The surface this antibody Fv covers on its target, a DUF4189 domain-containing protein from an unclassified Shimia, runs from strands bearing tryptophan and tyrosine across to a neighboring helix. In the starting model, the heavy chain lies mostly over the strands and the light chain over the helix. Every structure and binding outcome here is computed, not measured.

Target: MRFIKPMLGLILLVQASASRAGDCGYEACWGAVAIGPNGAWGYSHSQQSESEARLSVRSACEDDCNVIETFYNACGVLAEASNGGWGFGTADTTARAAETALEYCDGYGSNCEVRVWVCSK

Starting binder: VH: QVQLQESGPGLVKPSETLSLTCSISGVSISSNSWSWIRQSPGKGLEWIGYIRYGGYTEYNPSLKSRLTISVDTSKNQFSLKITSVTAADTAVYYCASLEDSLFFSFAYWGQGTPVTVSS VL: EIVLTQSPATLSVSPGGRASLSCRASQSSSYFLSWYQQKPGQAPRLVIYGASRRATDISPRFSGSRSGTDFNLTISRMQSGDFAVYFCQQLEDDTITFGQGTKLEIK

This is the structural model for those sequences.
């Protein structure tokens, strides 16, 4: 169920009963996964924003990653083929995210394997 | 070439804290994910928890309130603490590598260390 | 909650015979199932990962398969070193579960 729209004109809209925080304590718990051409990989999780998750994962990769994908309140997976093709998946569980990532990766290369994953909830 | 070795006391008193260390050689601890697994006649193989590059942890929900897994990168070691132990924690404890590229399987295992919880 | 149910609990096979071991996942299936061999006094050894891929240095006599939530390990032309306990293992919902094991013994 998507977030319920706040009712107009109520101060209690600050409490937004339909909103849910991730386990990290924010309404949206941002994460990122990244891979690079020389076997580099990294992940970040529990960030307040997409930009913080992206910055954190670039730092984890020591700037050697050229594929970065972000997500929130979910699990994210990057898979990579032997030819450098890749796929990204996001889902409620690592297993489903990995299936999606491998499916996309199989469309672009062979011998696809999971390279990096993280959950941010 | 990758080798893992468990170490720690083989006997722990009830209600105290079980502490184990896994020493890793042949690869940097920072480059992989690592797990604790235990085995007992009554429960078979039971996953305890894992820790990933960057300190991300996940724990078995049935044990989570009593567990801490941590890393010492300077020593290339990771550790397990279980508080408030009982006889149910008696087992052989393994450390193992958790391999994303092998579809979340355990490729390298330590030889195991028996731990008995007894007065 | 994920449960891996292995069957049979014990399987007796003559040397040179064929063994088929089953692992069933209790809910939403994933092909991230692994099989391990364990001999007395030893740590488990990875045999199959990703439901059907052989680990390094595992004989092609070992094969794994998946049909929905049902997973099988087949060992052909059983050799003395194949008699052991076999465990399946899966990652689901960010947690890891092992089956209870199947003991494969000489008949």
């Amino acid at each position: 169920m998507r977030f319920i729209k706040p009712m107009l004109g109520l101060i209690l809209l600050v409490q937004a009963s339909a909103s849910r925080a991730g386990d990290c304590g924010y309404e949206a718990c941002w994460g990122a996964v990244a891979i690079g051409p020389n076997g580099a990989w990294g992940y970040s999780h529990s960030q307040q924003s997409e930009s913080e998750a992206r910055l954190s994962v670039r730092s984890a990769c020591e700037d050697d990653c050229n594929v970065i994908e972000t997500f929130y309140n979910a699990c994210g997976v990057l898979a990579e083929a032997s030819n450098g093709g890749w796929g990204f998946g996001t889902a409620d569980t690592t297993a489903r995210a990995a299936e999606t990532a491998l499916e996309y990766c199989d469309g672009y290369g062979s011998n696809c394997e999971v390279r990096v994953w993280v959950c941010s909830k | 070439q990758v080798q893992l070795q468990e170490s720690g006391p083989g006997l722990v008193k009830p209600s105290e804290t079980l502490s184990l260390t896994c020493s890793i050689s042949g690869v940097s601890i920072s480059s992989n994910s690592w797990s604790w697994i235990r085995q007992s006649p009554g429960k078979g193989l039971e996953w305890i928890g894992y820790i990933r590059y960057g300190g991300y942890t996940e724990y078995n929900p049935s044990l989570k309130s009593r567990l801490t897994i941590s890393v010492d990168t300077s020593k290339n070691q990771f550790s397990l603490k279980i508080t408030s132990v009982t006889a149910a924690d008696t087992a052989v404890y393994y450390c193992a590598s958790l391999e994303d590229s092998l579809f979340f399987s355990f490729a390298y295992w330590g030889q195991g260390t028996p731990v008995t919880v007894s007065s | 909650e994920i449960v891996l149910t292995q069957s049979p609990a014990t399987l007796s096979v003559s040397p040179g015979g064929r063994a088929s071991l089953s692992c069933r996942a209790s809910q939403s299936s994933s092909y991230f199932l692994s099989w391990y061999q364990q001999k007395p006094g030893q740590a488990p050894r990875l045999v199959i990962y990703g439901a059907s891929r052989r680990a390094t240095d595992i004989s092609p006599r070992f094969s794994g398969s998946r049909s929905g939530t049902d997973f099988n390990l087949t060992i052909s032309r059983m050799q003395s070193g194949d008699f052991a306990v076999y465990f399946c293992q899966q990652l689901e919902d960010d947690t890891i579960t092992f089956g209870q094991g199947t003991k494969l013994e000489i008949k």

Binder residues carry H: or L: for the heavy or light chain, and target residues have no prefix. Numbering is sequential along each chain. Each mutant is made from, and compared with, the best design so far: the incumbent.

Problem: If we make H:S31V/H:F104I, do we lose predicted affinity?

Solution: No, it stays about level, and the incumbent remains. In CDR-H1, H:Ser31 only grazes Trp41, and valine finds no lasting partner. In CDR-H3, H:Phe104 rests against Thr94, Val114 and Trp117, while the smaller isoleucine keeps just Trp117. That remaining hydrophobic contact may be enough.

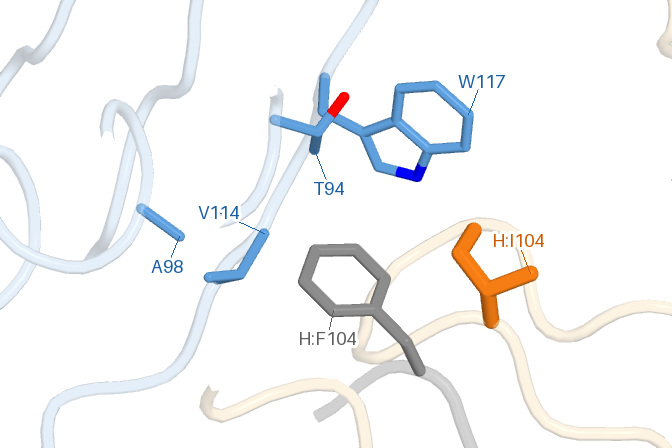
H:F104I beside Thr94, Val114 and Trp117, with the old side chain gray, the new one orange and target residues blue. Dashes in these pictures mark polar contacts in a single prediction; some don't hold up in repeat predictions, and the text doesn't count them.

Problem: How does L:F32S/L:L91H change modelled binding?

Solution: It erodes it severely, leaving no reliable pose. L:Phe32 in CDR-L1 lies along the helix at Ala95, Ala98, Glu99 and Leu102, and L:Leu91 in CDR-L3 meets Thr94. Both replacements are more polar, and serine is far smaller, so the helix probably loses its hydrophobic cover.

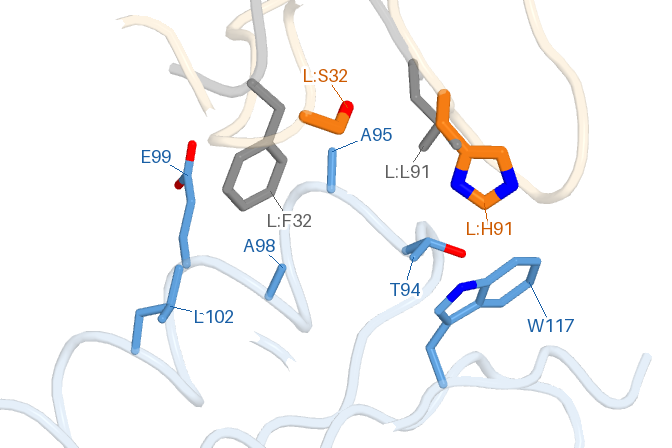
L:F32S/L:L91H with Thr94, Ala95, Ala98, Glu99 and Leu102.

Problem: Is H:Y50E likely to harm binding?

Solution: No, it is predicted to help, and this mutant becomes the incumbent. H:Tyr50 in CDR-H2 leans on Trp117, whereas glutamate has no consistent target contact. Hydrogen bonds appear elsewhere, from the H:Gly54 backbone to Tyr43 and from L:Ser30 to Glu99. Removing the ring may let the binder settle differently.

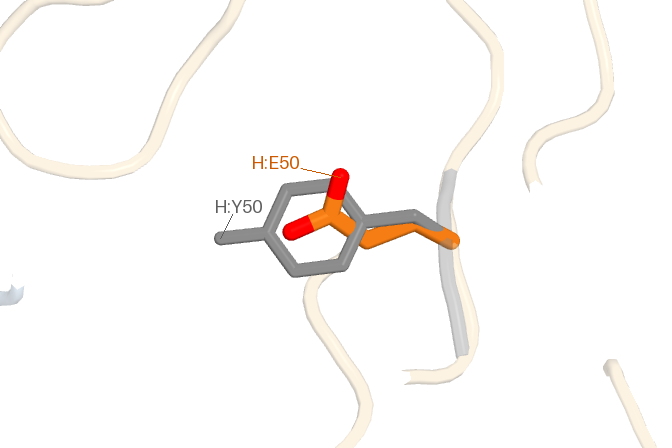
H:Y50E in superimposed binder models, with no target residue near enough to draw.

Problem: Does H:S33A/L:F32N impair predicted binding?

Solution: Yes, badly, and the model cannot place the binder with confidence. H:Ser33 in CDR-H1 only brushes Trp117, while L:Phe32 covers much of the helix face. Swapping that ring for a small polar amide is the likelier cause, though neither edit is tested alone.

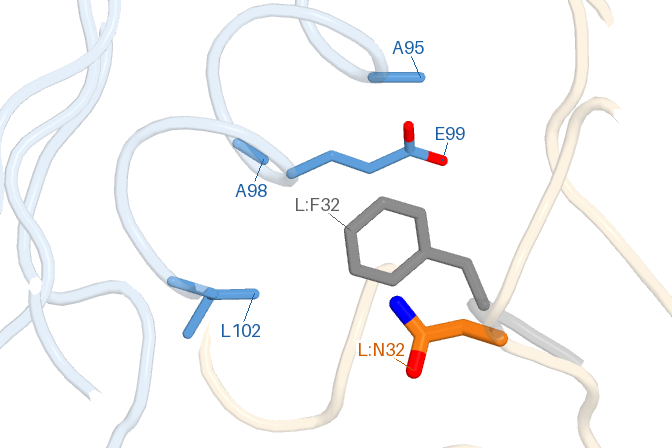
L:F32N overlaid on the earlier pose, beside Ala95, Ala98, Glu99 and Leu102.

Problem: Does H:Y56V/L:D93Y make this a weaker binder in the model?

Solution: Yes, much weaker, with no dependable pose. In the incumbent, H:Tyr56 of CDR-H2 sits against Cys119, and L:Asp93 of CDR-L3 skims Thr93. Valine may be too short for the first site, or tyrosine too bulky for the second.

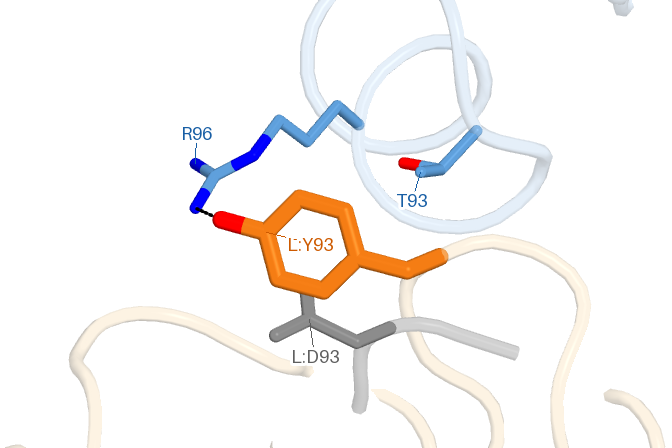
L:D93Y near the target's Thr93 and Arg96.

Problem: If H:G54R/L:D93Y were built, would it beat the incumbent?

Solution: Probably not; it is predicted to fall far short, again without a trustworthy pose. Arginine adds bulk and charge where the H:Gly54 backbone hydrogen-bonds to Tyr43. Tyrosine beside Thr93 is common to this mutant and the previous one, which makes it suspect without proving it responsible.

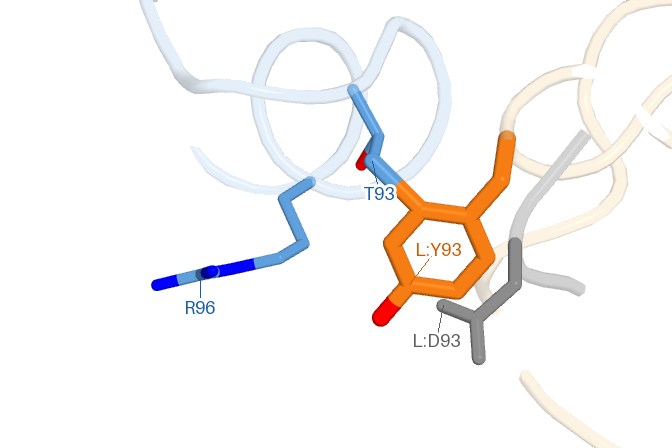
L:D93Y shown with Thr93 and Arg96 of the target.

Problem: If we make H:Y53P/H:D100T, does predicted affinity fall?

Solution: No, it rises, and both edits enter the incumbent. H:Tyr53 in CDR-H2 contacts Tyr43 and Trp117 and hydrogen-bonds to the Trp117 backbone. Proline instead rests on Trp41, with a backbone hydrogen bond to Tyr43. In CDR-H3, H:Thr100 keeps aspartate's packing against Val114 and Trp117 but moves its hydrogen bond from Trp117 to the Val114 backbone. A neutral hydroxyl may be easier to bury here than a carboxylate.

Meanwhile, H:Glu50 reaches Trp117, and H:Arg52 and H:Tyr56 reach Tyr43. The H:Gly54 and L:Ser30 hydrogen bonds disappear, as does contact between H:Phe104 and Ala98.

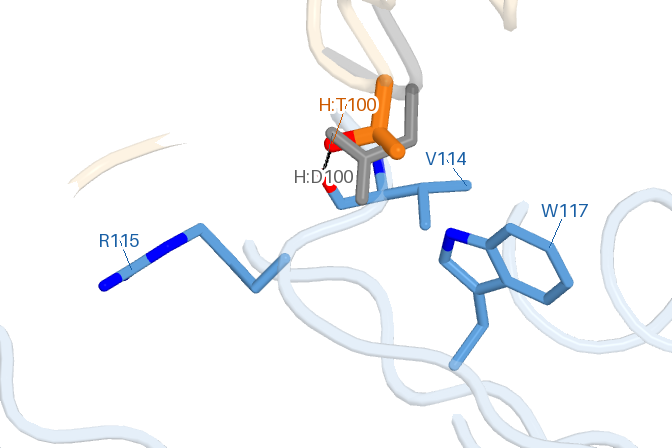
H:D100T with Val114, Arg115 and Trp117.

Problem: What does H:E50Y/H:A107V do to computed binding?

Solution: It erodes it. The restored H:Tyr50 touches Trp117, as glutamate does, and H:107 in CDR-H3 stays clear of the target as either residue. However, H:Tyr56 loses Val118 and its hydrogen bond to the Cys119 backbone. This fits the earlier preference for glutamate at H:50, although valine could contribute.

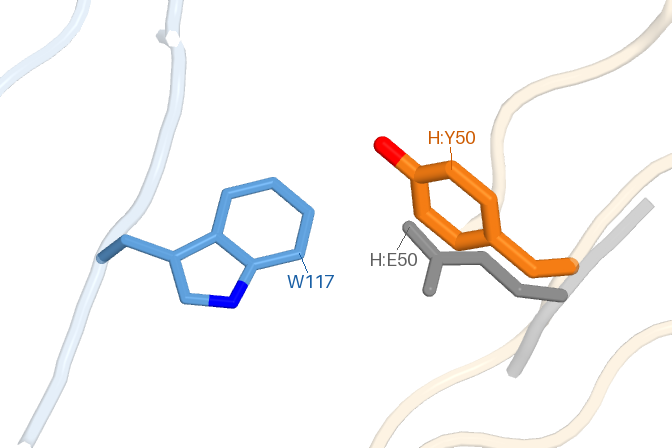
H:E50Y next to Trp117.

Problem: Is H:P53Y/L:D93N likely to be harmful to binding?

Solution: No, the prediction is a gain, and this mutant takes over as incumbent. The returning H:Tyr53 gives up proline's contact with Trp41 but keeps the backbone bond to Tyr43. L:Asn93 lies against Thr93, as aspartate now does, and adds backbone-to-backbone hydrogen bonds with Thr94 and Ala95. Shedding the charge may let the loop approach the start of the helix, though the edits cannot be separated.

Elsewhere, H:Tyr56 gains Trp117 and L:Asp94 gains Thr93, while H:Thr100 leaves Trp117 and L:Tyr31 loses a backbone hydrogen bond to Glu99.

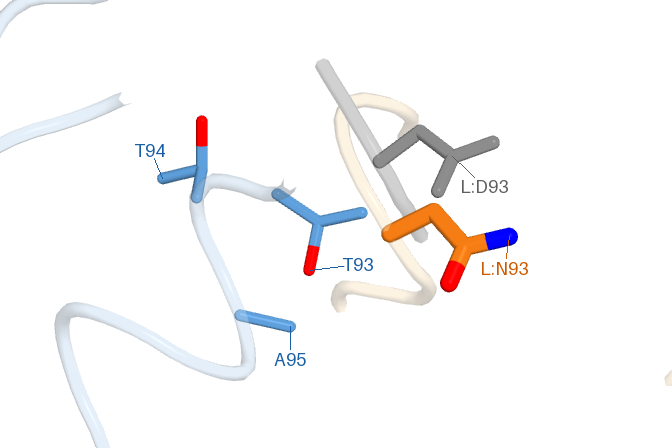
L:D93N with Thr93, Thr94 and Ala95.

Problem: Does L:Y31H impair binding in the model?

Solution: Yes, binding is predicted to suffer. L:Tyr31 in CDR-L1 spans Glu99 and Leu102, while the smaller histidine scarcely reaches Glu99. L:Asn93 also loses its backbone bonds to Thr94 and Ala95, suggesting that the larger ring steadies the light chain along the helix.

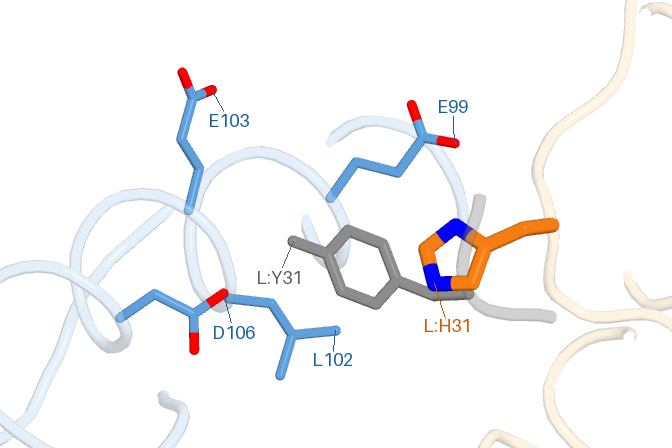
L:Y31H beside Glu99, Leu102 and Glu103.

Problem: Does H:Y53V/H:F104L give a weaker predicted binder?

Solution: Yes, far weaker, and no convincing pose emerges. The edits fall on H:Tyr53, whose backbone bonds to Tyr43, and H:Phe104, which bridges Thr94, Val114 and Trp117. Earlier designs tolerate proline at H:53 and isoleucine at H:104, so ring loss alone is a poor explanation. The contacts leave the cause open.

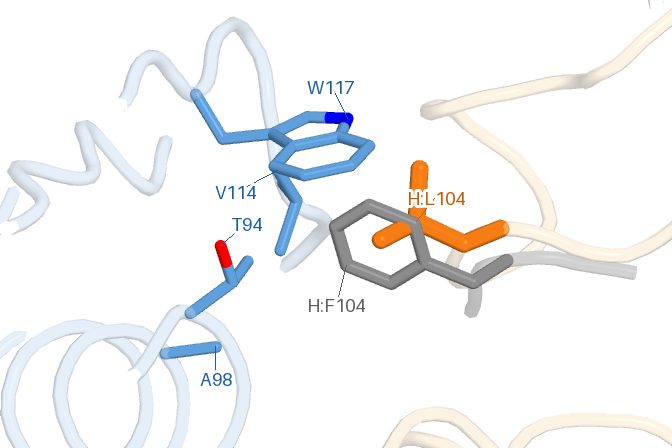
H:F104L among Thr94, Ala98, Val114 and Trp117.

Problem: Would H:G54W/H:G55F, if built, outbind the incumbent?

Solution: Probably not; the model puts it far behind. Both CDR-H2 glycines graze Tyr43. Phenylalanine does no more, and tryptophan finds no stable contact. H:Tyr53 gains packing on Trp41 and Tyr43, and H:Thr100 on Trp117, but H:Glu50 loses Trp117, H:Arg52 loses Tyr43 and L:Leu91 loses Ala95. The loop may need glycine's flexibility to position its neighbors.

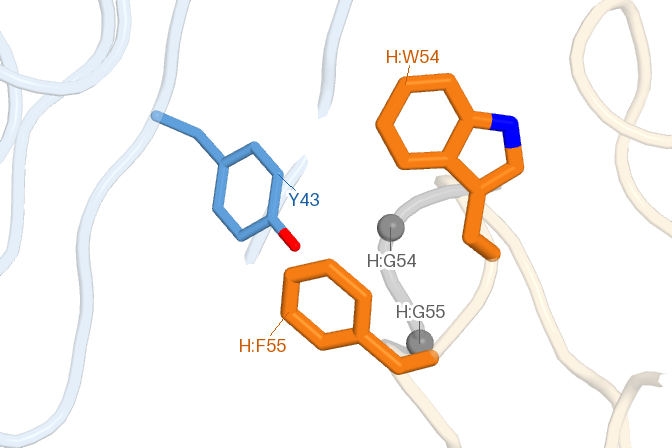
H:G54W/H:G55F near Tyr43, with the binder models superimposed.

Problem: If we make H:S101N/H:F103M, do we lose predicted affinity?

Solution: Yes, it falls. In CDR-H3, H:Asn101 retains serine's contact with Glu113, but H:Met103 hardly meets Leu102, which phenylalanine covers. The light chain loosens too: L:Tyr31 leaves Leu102, L:Leu91 leaves Ala95 and L:Asn93 leaves Thr93. A flat ring may suit Leu102 better than a flexible chain.

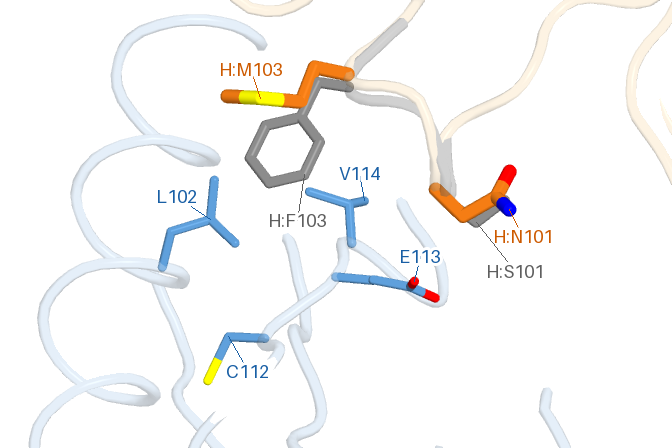
H:S101N/H:F103M with Leu102, Glu113 and Val114.

Problem: How does H:R52W change predicted binding?

Solution: It weakens it. H:Arg52 in CDR-H2 lies against Tyr43 and Trp117 and hydrogen-bonds to the Trp117 backbone. Tryptophan preserves all of this and adds Trp41. H:Tyr53 also gains Trp41, while its backbone bond to Tyr43 passes to H:Gly54. These contacts do not explain the drop, though arginine's positive charge may suit the aromatic surroundings.

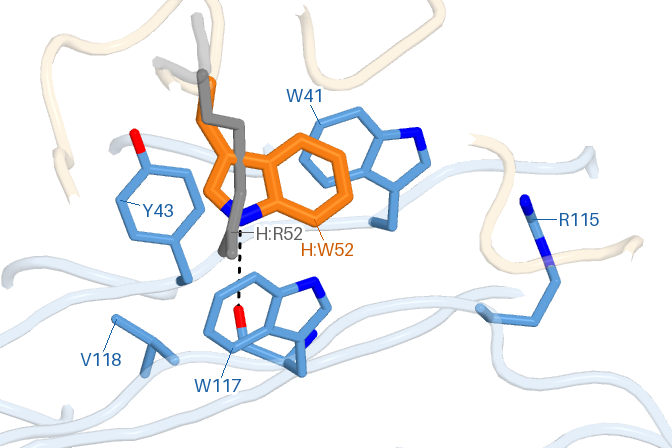
H:R52W with Trp41, Tyr43 and Trp117.

Problem: Is H:S101A/L:L91E likely to hurt binding?

Solution: Yes, the predicted harm is large, and the pose becomes uncertain. Alanine removes the hydroxyl of H:Ser101, which sits against Glu113. Glutamate puts a charge where L:Leu91 nestles against Thr94 and Ala95. Burying that charge seems the likelier problem, but the pair does not isolate it.

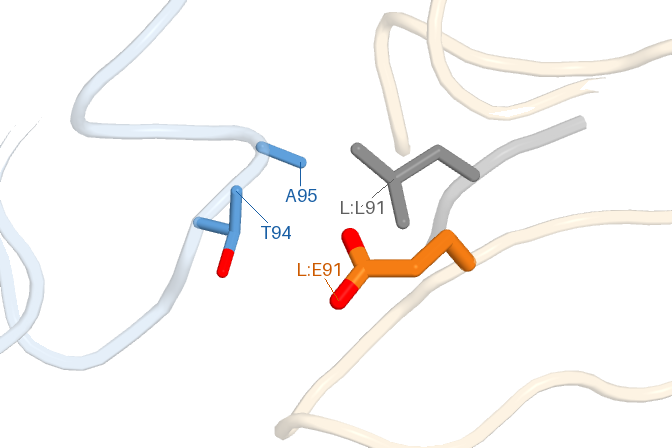
L:L91E beside Thr94 and Ala95.

The best design overall carries H:Y50E/H:D100T/L:D93N, with H:53 back to tyrosine. It is predicted to bind far better than the start, and its interface is modelled with confidence.

Final binder: VH: QVQLQESGPGLVKPSETLSLTCSISGVSISSNSWSWIRQSPGKGLEWIGEIRYGGYTEYNPSLKSRLTISVDTSKNQFSLKITSVTAADTAVYYCASLETSLFFSFAYWGQGTPVTVSS VL: EIVLTQSPATLSVSPGGRASLSCRASQSSSYFLSWYQQKPGQAPRLVIYGASRRATDISPRFSGSRSGTDFNLTISRMQSGDFAVYFCQQLENDTITFGQGTKLEIK

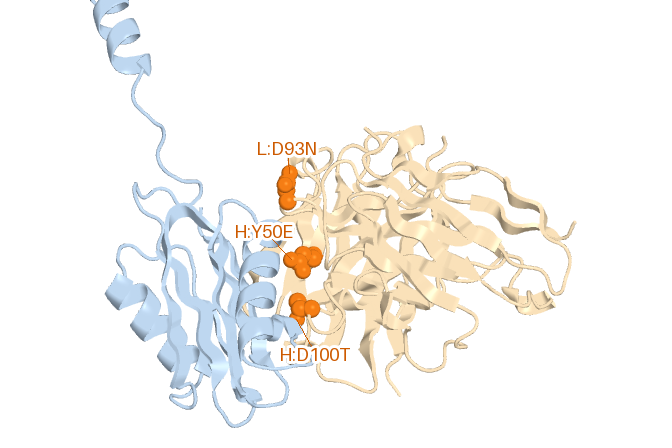
The final complex, with the target pale blue, the binder pale orange and side chains that differ from the start as orange spheres.

Over the strands, the predictions favor glutamate rather than tyrosine at H:50, arginine at H:52 against Tyr43 and Trp117, and glycines at H:54 and H:55. H:Tyr56 stretches from Tyr43 and His45 to Cys119. Over the helix, they favor aromatic rings at L:31, L:32 and H:103 around Leu102, leucine at L:91, and a hydrophobic side chain at H:104 reaching Trp117.

The favored designs also hydrogen-bond to the target's backbone, using small neutral residues: H:Thr100 at Val114, and L:Asn93 at Thr94 and Ala95. L:Asp94, never varied, bonds to Thr94 and forms a salt bridge with Lys121. With the caution that most edits come in pairs, the predictions argue against shrinking the rings on the helix, making L:91 polar, or adding bulk at H:52, H:54, H:55 or L:93.